# Fitting a helical minibinder to the loops of a DUF6438 protein

An exposed loop rich in aromatic rings poses a particular chemical problem. A partner must cover the rings while also satisfying the backbone amides between them and the charges around them. Such a site was presented by a DUF6438 domain-containing protein from Sphingomonadaceae, and the partner was a helical minibinder of 63 residues. All structures and binding effects described here were inferred by computation, and none was observed experimentally.

Target sequence: MNIVMHALLIATAAAATPARPTPERIVYETGPCFGFCPAYRVTVSSTGQGVFEGGRFTAVKGRRAFRVTPAQFAAFRAALQPERPIGKRLLGGDAGCQSMATDQITVDVRWIGGAGRPSYLSAYFGCDMDRNAILFRRLRTAPQALPIAGFIGDPHRPK

Starting binder sequence: GLDKKLFKKIFKKFMEENGQTYEPEFEEFYKFVKKNAKKFFKNPDKITKKDYRKAMKAYQDTQ

This is the structural model for those sequences.
Amino acid sequence: MNIVMHALLIATAAAATPARPTPERIVYETGPCFGFCPAYRVTVSSTGQGVFEGGRFTAVKGRRAFRVTPAQFAAFRAALQPERPIGKRLLGGDAGCQSMATDQITVDVRWIGGAGRPSYLSAYFGCDMDRNAILFRRLRTAPQALPIAGFIGDPHRPK
Amino acid sequence: GLDKKLFKKIFKKFMEENGQTYEPEFEEFYKFVKKNAKKFFKNPDKITKKDYRKAMKAYQDTQ
Repeated sequence: MNIVMHALLIATAAAATPARPTPERIVYETGPCFGFCPAYRVTVSSTGQGVFEGGRFTAVKGRRAFRVTPAQFAAFRAALQPERPIGKRLLGGDAGCQSMATDQITVDVRWIGGAGRPSYLSAYFGCDMDRNAILFRRLRTAPQALPIAGFIGDPHRPK
Repeated sequence: GLDKKLFKKIFKKFMEENGQTYEPEFEEFYKFVKKNAKKFFKNPDKITKKDYRKAMKAYQDTQ
């Protein structure tokens, strides 16, 4: 008389401990043009951390860490906020531009962390330049809120 | 050689077509292009848009 005992494995799902929201971060990237446009990425956190990643035509090449004050972060966030989409917005490319200039920059902005959903804006500056002039001016000038002018460099380019 | 006055006129034309500032970067770009002119131009008196764009791309690659 062989008694076979089947062990019943009861898998209990452990309730996940609520995670604290990650700090708010903004990633701003401006790409190359056909010309002398500085190409870089800058990432700033509501906790005061900043990273600049310089490329062509920047005074600082590669990664440079820096500090962002609460006032600087708030000003940068506020400068970009009117253009923050719900979800994704892609301006330019294969659809949606009635007139297109070539060889212009693209600016990408990502809003990550905090209590809200992530957002992504990609804006090609050659798309309907007259119609989008305010959008492009906001994107172009927003980095002035951050202490990175020296990393980007002087347009006179001292040598 | 590559005439500076002629090249500045071409530079201004193409920068304006792209809606971009052309100062102060002209002097460094001209210095680079003049040093490498045989590489980019068959006839430096007849610079095509294609040759200009090749020269600009080469300059950008040094930056």

The site centred on the target's Cys33–Pro38 loop, which displayed Phe34 and Phe36. Around it lay Arg56, Phe57 and Lys61, Asp103 and Gln104, and the tail from Pro155 to Lys159. The starting binder surrounded Phe36 with side chains from three helices, while its helix 3 also reached Phe34, Phe57 and the neighbouring charges. Each mutant was made from, and compared with, the best design up to that point, called the template.

## The aromatic patch and its borders

The E25Y mutant, altered in helix 2, was scored against the starting template, and its predicted binding was judged better. The binder's Glu25 had rested against the target's Phe36 alone, whereas tyrosine also reached Phe57 and Pro155. A broad ring probably suited this nonpolar neighbourhood better than a carboxylate, which is costly to remove from water. E25Y entered the template.

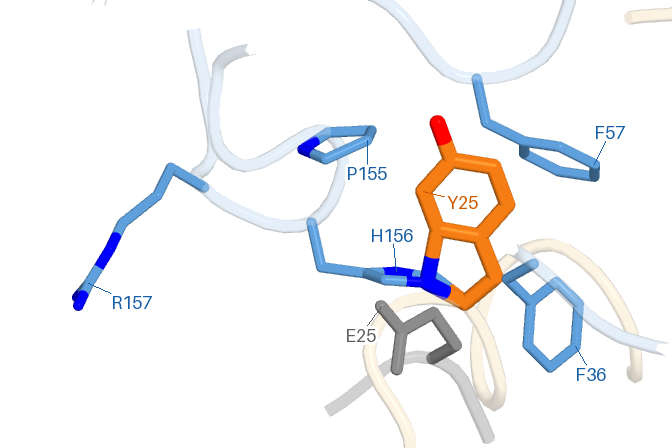
The E25Y substitution beside target Phe36, Phe57 and Pro155, with the old side chain gray, the new one orange and the target's residues blue. In every panel, a dashed line is a polar contact in that particular model; the text goes by what most predictions agree on, which may be fewer bonds.

Our model estimated that Q20R, in the loop after helix 1, and Q63D, at the C-terminus, together greatly diminished binding. The binder's Gln20 had hydrogen-bonded to the backbone of target Phe34, while Gln63 had lain against Arg56 and Phe57 and bonded through its backbone to Lys61. Both neutral amides became charged groups, but the mutant could not be placed reliably, and their effects could not be separated.

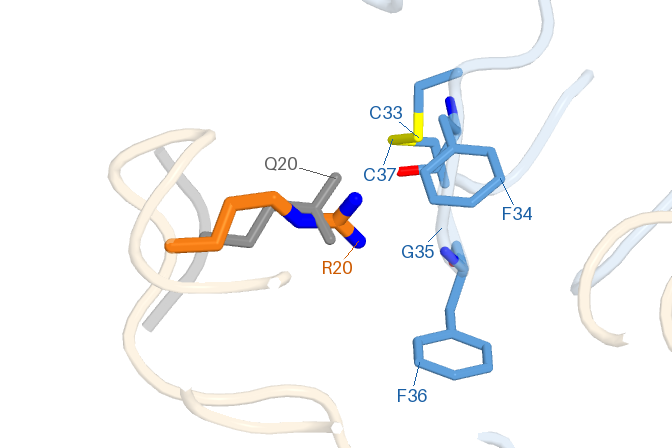
Q20R, laid onto the earlier design's pose, near target residues Cys33 to Cys37.

Following R53M in helix 3, the target was expected to be bound less well than by the template. The binder's Arg53 had both covered target Phe34 and formed a salt bridge with Asp103. Methionine preserved only the nonpolar contact, and the backbone bond from binder Gln60 to target Arg56 also disappeared. Covering the ring was apparently only part of arginine's contribution.

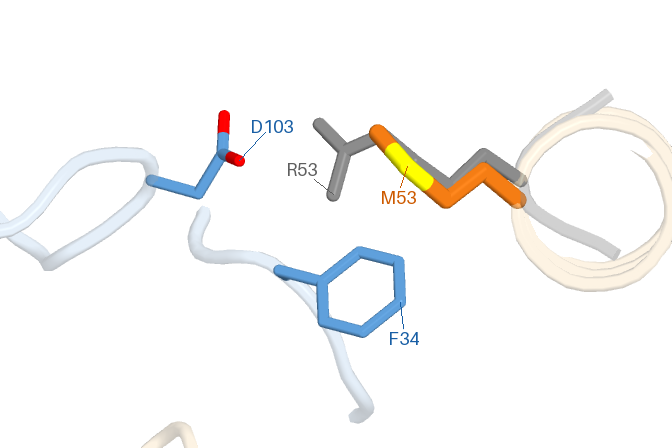
R53M beside target Phe34 and Asp103.

In terms of predicted binding, Y25M with Q60N was a large step backward, and no dependable complex emerged. The binder's Gln60, in helix 3, had hydrogen-bonded to the backbone of target Cys33 and Gly35, touched Phe57 and bonded through its own backbone to Arg56. Asparagine, one methylene shorter, may have fallen short of the loop, although the simultaneous loss of the Tyr25 ring could also have been responsible.

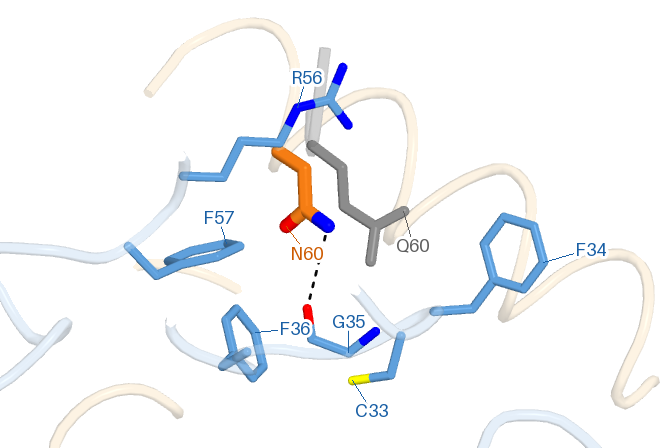
Q60N among target Cys33, Gly35, Arg56 and Phe57.

The mutant combining E23D and Q60I was assessed next, and its modelled binding was worse than the template's. Position 23, at the start of helix 2, made no lasting contact with either side chain. Ile60 lay against target Phe34, Gly35, Arg56 and Phe57 without glutamine's hydrogen bonds, and binder Met56 lost touch with Gly35. Leaving the loop's backbone unpaired seemed the likelier cause, though neither substitution was isolated here.

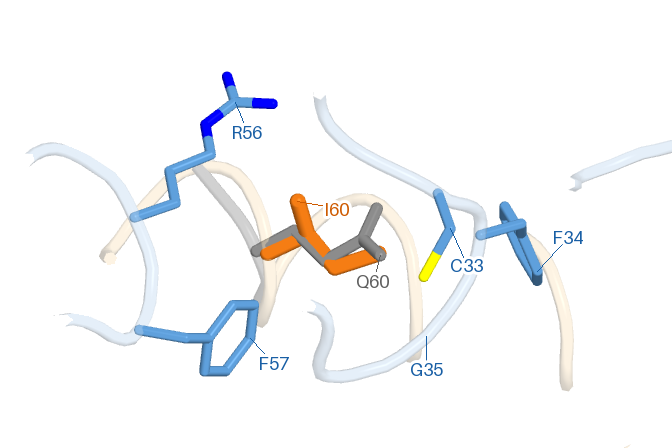
Q60I near target Cys33, Phe34, Gly35, Arg56 and Phe57.

Our model estimated that R53K diminished binding. Like arginine, lysine touched target Phe34 and paired with Asp103, so the local contacts did not explain the result. A hydrogen bond from binder Asn18 to the Phe34 backbone was lost elsewhere. Since neither methionine nor lysine had matched arginine, its flat guanidinium group may have served both ring and carboxylate especially well. Arg53 stayed.

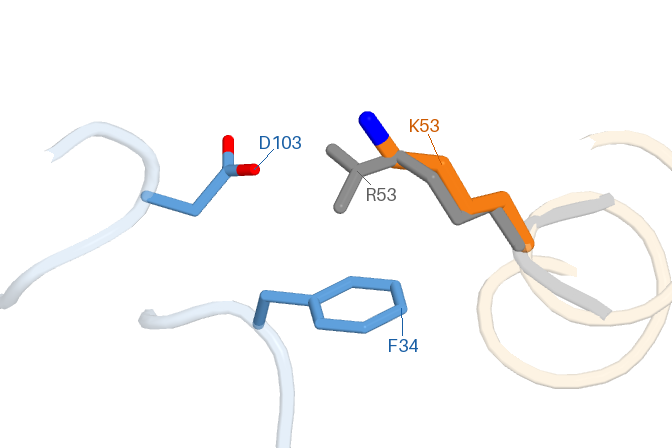
R53K with target Phe34 and Asp103.

## The target's tail and the central loop

Following P24G, near the start of helix 2, the target was predicted to be bound better than by the template. The binder's Pro24 had leaned on target His156, whereas glycine formed backbone-to-backbone hydrogen bonds with Pro155 and Lys159. Binder Tyr22 also settled against Phe36, Cys37 and Pro38, although the Asn18 bond to Phe34 was lost. Removing the proline ring freed an amide NH and probably let the backbones approach closely. P24G was carried forward.

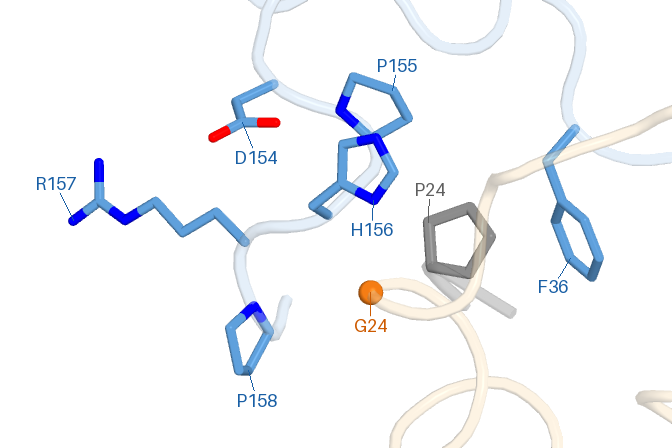
P24G alongside target Phe36 and the segment from Asp154 to Pro158.

For modelled binding, M56I in helix 3 was a step backward. The binder's Met56 had spanned target Phe34, Gly35 and Phe36; isoleucine touched both rings but missed the glycine. A long, unbranched side chain presumably followed the contour of the loop more closely than a shorter, β-branched one.

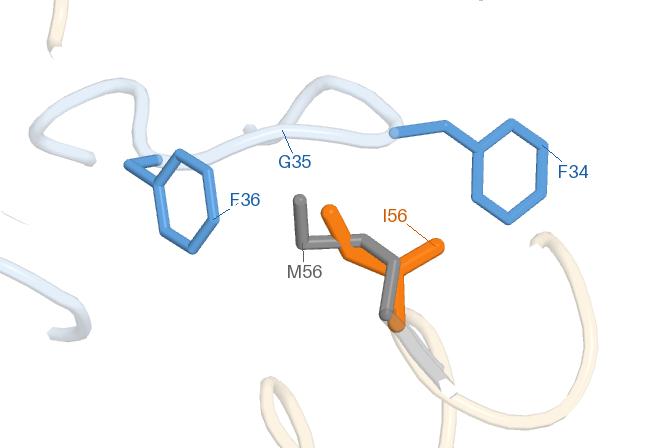
M56I against target Phe34, Gly35 and Phe36.

A mutant carrying E23D and Y25R was scored against the template, and its predicted binding was judged worse. In the template, binder Glu23 now touched and hydrogen-bonded to target His156, while Tyr25 contacted Phe36, Phe57 and Lys159 and bonded to the Phe57 backbone. Asp23 touched Phe36 instead of His156, Arg25 kept only the two phenylalanines, and binder Tyr22 left the central loop. A cation may have been unwelcome near Lys159, but the substitutions were not tested apart.

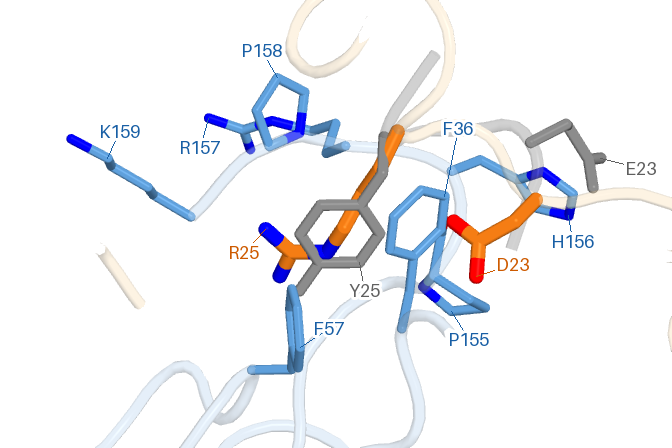
Y25R and E23D near target Phe36, Phe57 and the Pro155–Lys159 tail.

## The rim of the interface

Our model estimated that D61E, late in helix 3, left binding essentially unchanged. The binder's Asp61 had formed a salt bridge with target Arg56, which the longer glutamate only grazed. This peripheral ion pair seemed to contribute little, as is common where water competes for both charges. The template kept Asp61.

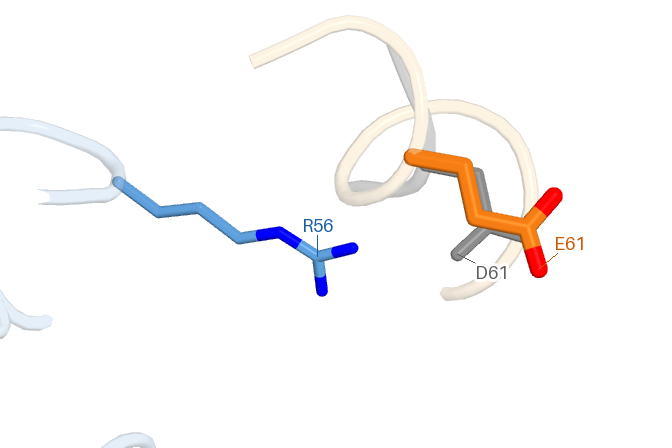
D61E next to target Arg56.

With T21V in the loop before helix 2 and Y25M, the target was expected to be bound less well. The binder's Thr21 had only brushed target Pro155 and His156, and valine brushed His156 alone. Met25 touched Phe36, Pro155 and His156, giving up tyrosine's contacts with Phe57 and Lys159. Binder Tyr22 also lost Pro38, and Glu23 lost His156. The larger change at position 25 made it the likelier cause, without excluding T21V.

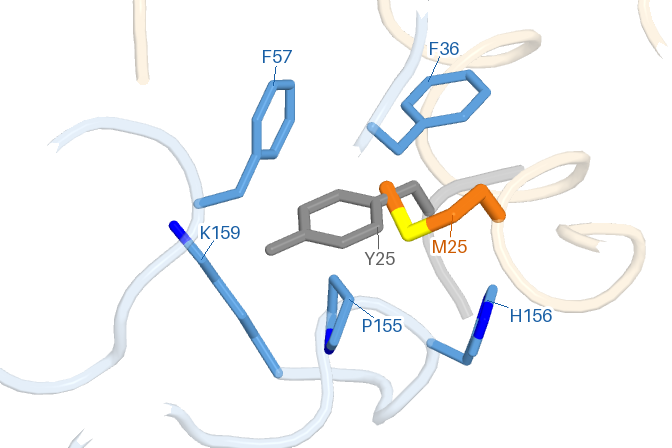
Y25M among target Phe36, Phe57, Pro155, His156 and Lys159.

In predicted binding, the C-terminal substitution Q63E was a setback. Glutamate retained glutamine's contacts with target Arg56 and Phe57, adding a hydrogen bond to the Phe57 backbone and a salt bridge with Lys61. Across the interface, however, binder Glu23 lost His156 and Gly24 lost its bond to Pro155. The local gains may have shifted the binder at the expense of its hold on the tail.

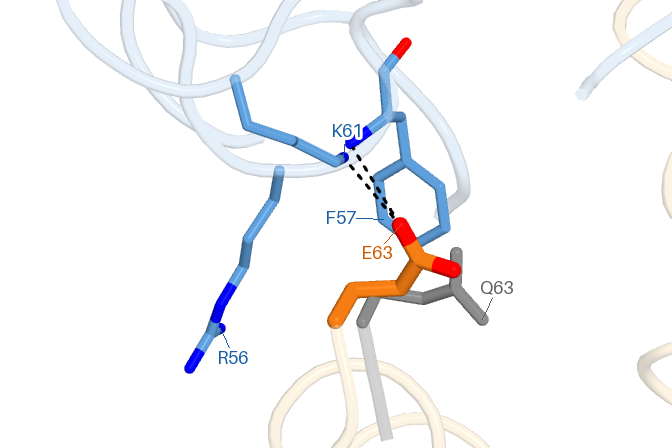
Q63E beside target Arg56, Phe57 and Lys61.

The mutant with F11N in helix 1 and E28R in helix 2 was judged far worse than the template in computed binding, and its placement was uncertain. The binder's Phe11 had helped enclose target Phe36, while Glu28 had made only glancing contact with Lys159. A small polar residue could have opened the hydrophobic enclosure, and the reversed charge could have repelled the tail. Either might have accounted for the loss.

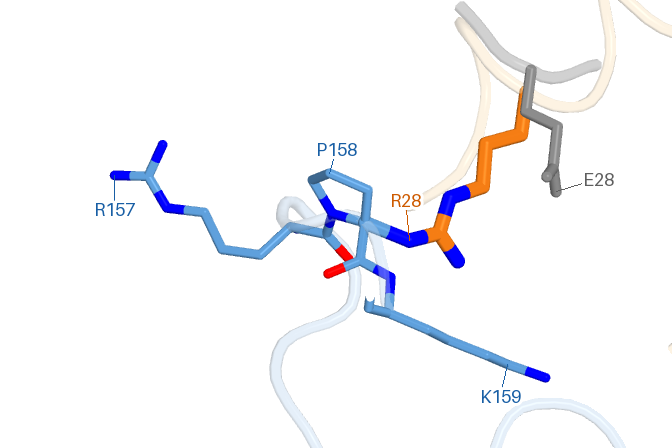
E28R near target Arg157, Pro158 and Lys159.

Our model estimated that E23D and D61E together boosted binding. The binder's Asp23 touched and hydrogen-bonded to target His156 just as glutamate had, and Glu61 preserved the salt bridge to Arg56, so the contacts offered no clear explanation. D61E alone had been neutral, which pointed toward E23D or the combination, although E23D had also appeared in poorer mutants alongside other changes. Both substitutions joined the template.

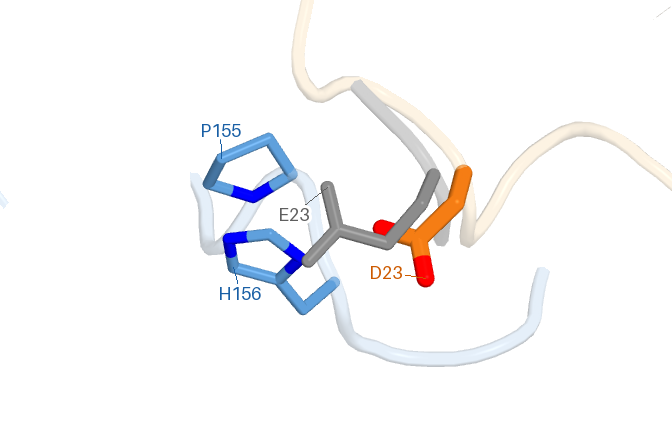
E23D beside target Pro155 and His156.

## Close contacts from helices 2 and 3

Following Y59I in helix 3, the target was predicted to be bound far less well, and no reliable arrangement of the complex was found. The binder's Tyr59 had bridged target Phe36 and Phe57. Isoleucine was hydrophobic too, but probably lacked the reach and flat face needed to meet both rings.

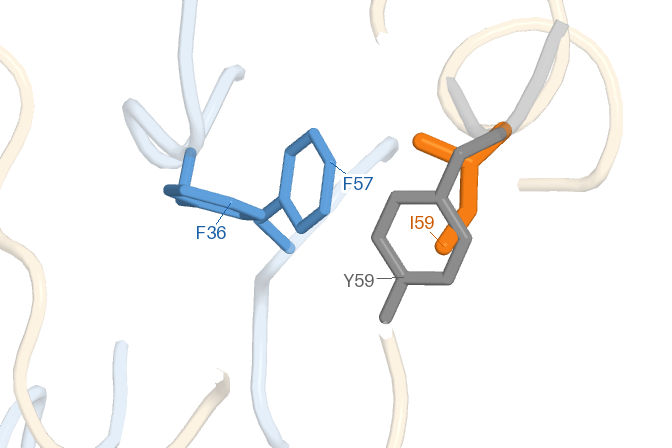
Y59I, laid onto the earlier design's pose, with target Phe36 and Phe57.

In terms of modelled binding, Q60E was a large step backward, again without a trustworthy structure. Glutamate nearly matches glutamine in shape but has no side-chain hydrogen-bond donor. Facing the backbone of target Cys33 and Gly35, it would presumably have set a partly buried charge against carbonyl oxygens. This single substitution showed the importance of binder Gln60 more directly than the paired ones had.

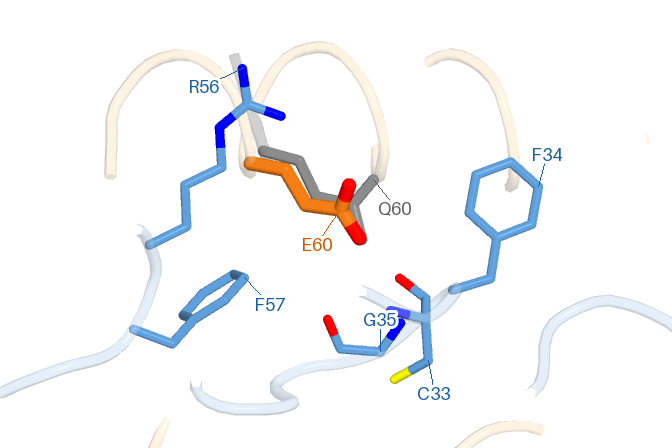
Q60E among target Cys33, Gly35, Arg56 and Phe57.

The G24V mutant was compared with the template, and its predicted binding was judged far worse. Valine lay against target Pro155 and His156 but lost glycine's backbone bonds, and binder Tyr22 withdrew from Phe36, Cys37 and Pro38. New interactions from binder Glu28 to Lys159 and from Gln63 to Lys61 did not compensate. Valine has the amide NH that proline lacks, so glycine's advantage over both probably also depended on its small size or conformational freedom.

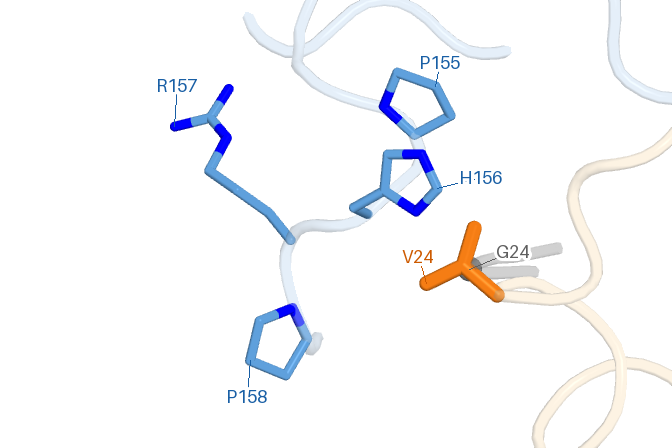
G24V against the target segment from Pro155 to Pro158.

Our model estimated that Y25F with Q60Y greatly diminished binding, leaving the binder's position unresolved. Phenylalanine lacked the hydroxyl with which binder Tyr25 had presumably bonded to the backbone of target Phe57, and Tyr60 put a bulky ring where an amide had met Cys33 and Gly35. The second change fitted the earlier sensitivity of position 60, but the value of the hydroxyl remained unknown.

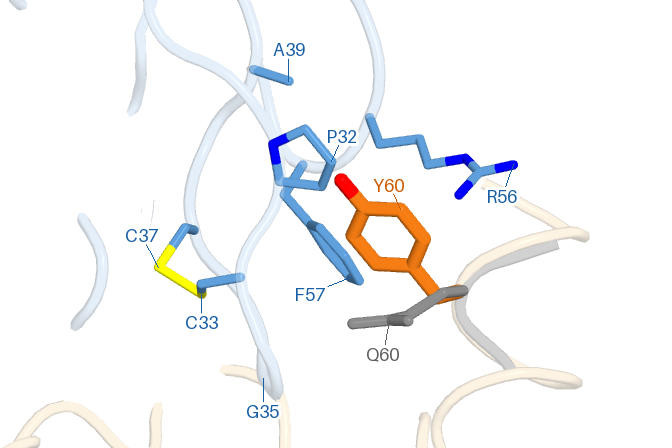
Q60Y, laid onto the earlier design's pose, near target Cys33, Gly35, Arg56 and Phe57.

## The assembled interface

The best design overall carried E23D, P24G, E25Y and D61E. It was predicted to bind far better than the starting design, with a confidently modelled interface.

Final binder sequence: GLDKKLFKKIFKKFMEENGQTYDGYFEEFYKFVKKNAKKFFKNPDKITKKDYRKAMKAYQETQ

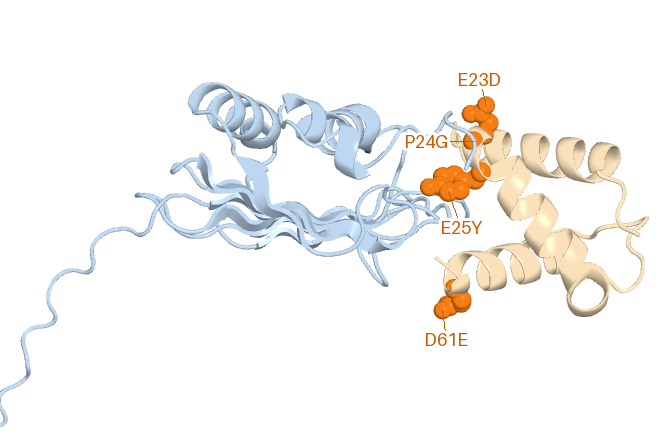
The whole final complex, with the target pale blue, the binder pale orange and the side chains that differ from the start as orange spheres.

The predictions favoured a hydrophobic enclosure for the target's Phe36, built from binder Phe11, Met15, Tyr22, Tyr25, Phe29, Met56 and Tyr59. Within it, they preferred tyrosines at 25 and 59, reaching across to target Phe57, and a flexible methionine at 56, following the loop over Gly35. Shorter branched side chains at 56 or 59 were disfavoured, as was glutamate at 25.

The favoured polar groups were equally specific. Binder position 60 called for glutamine to pair with the backbone of target Cys33 and Gly35, and every mutant that replaced it fared worse. Position 53 called for arginine, spanning Phe34 and Asp103, over lysine or methionine. At position 24, glycine rather than proline or valine allowed backbone pairing with the target's tail. Asp23 against His156 and Glu61 against Arg56 were supported only as a pair. Finally, the predictions argued against an acid at position 63, and more generally against gaining a salt bridge on the rim while loosening the hold on the target's tail or central loop.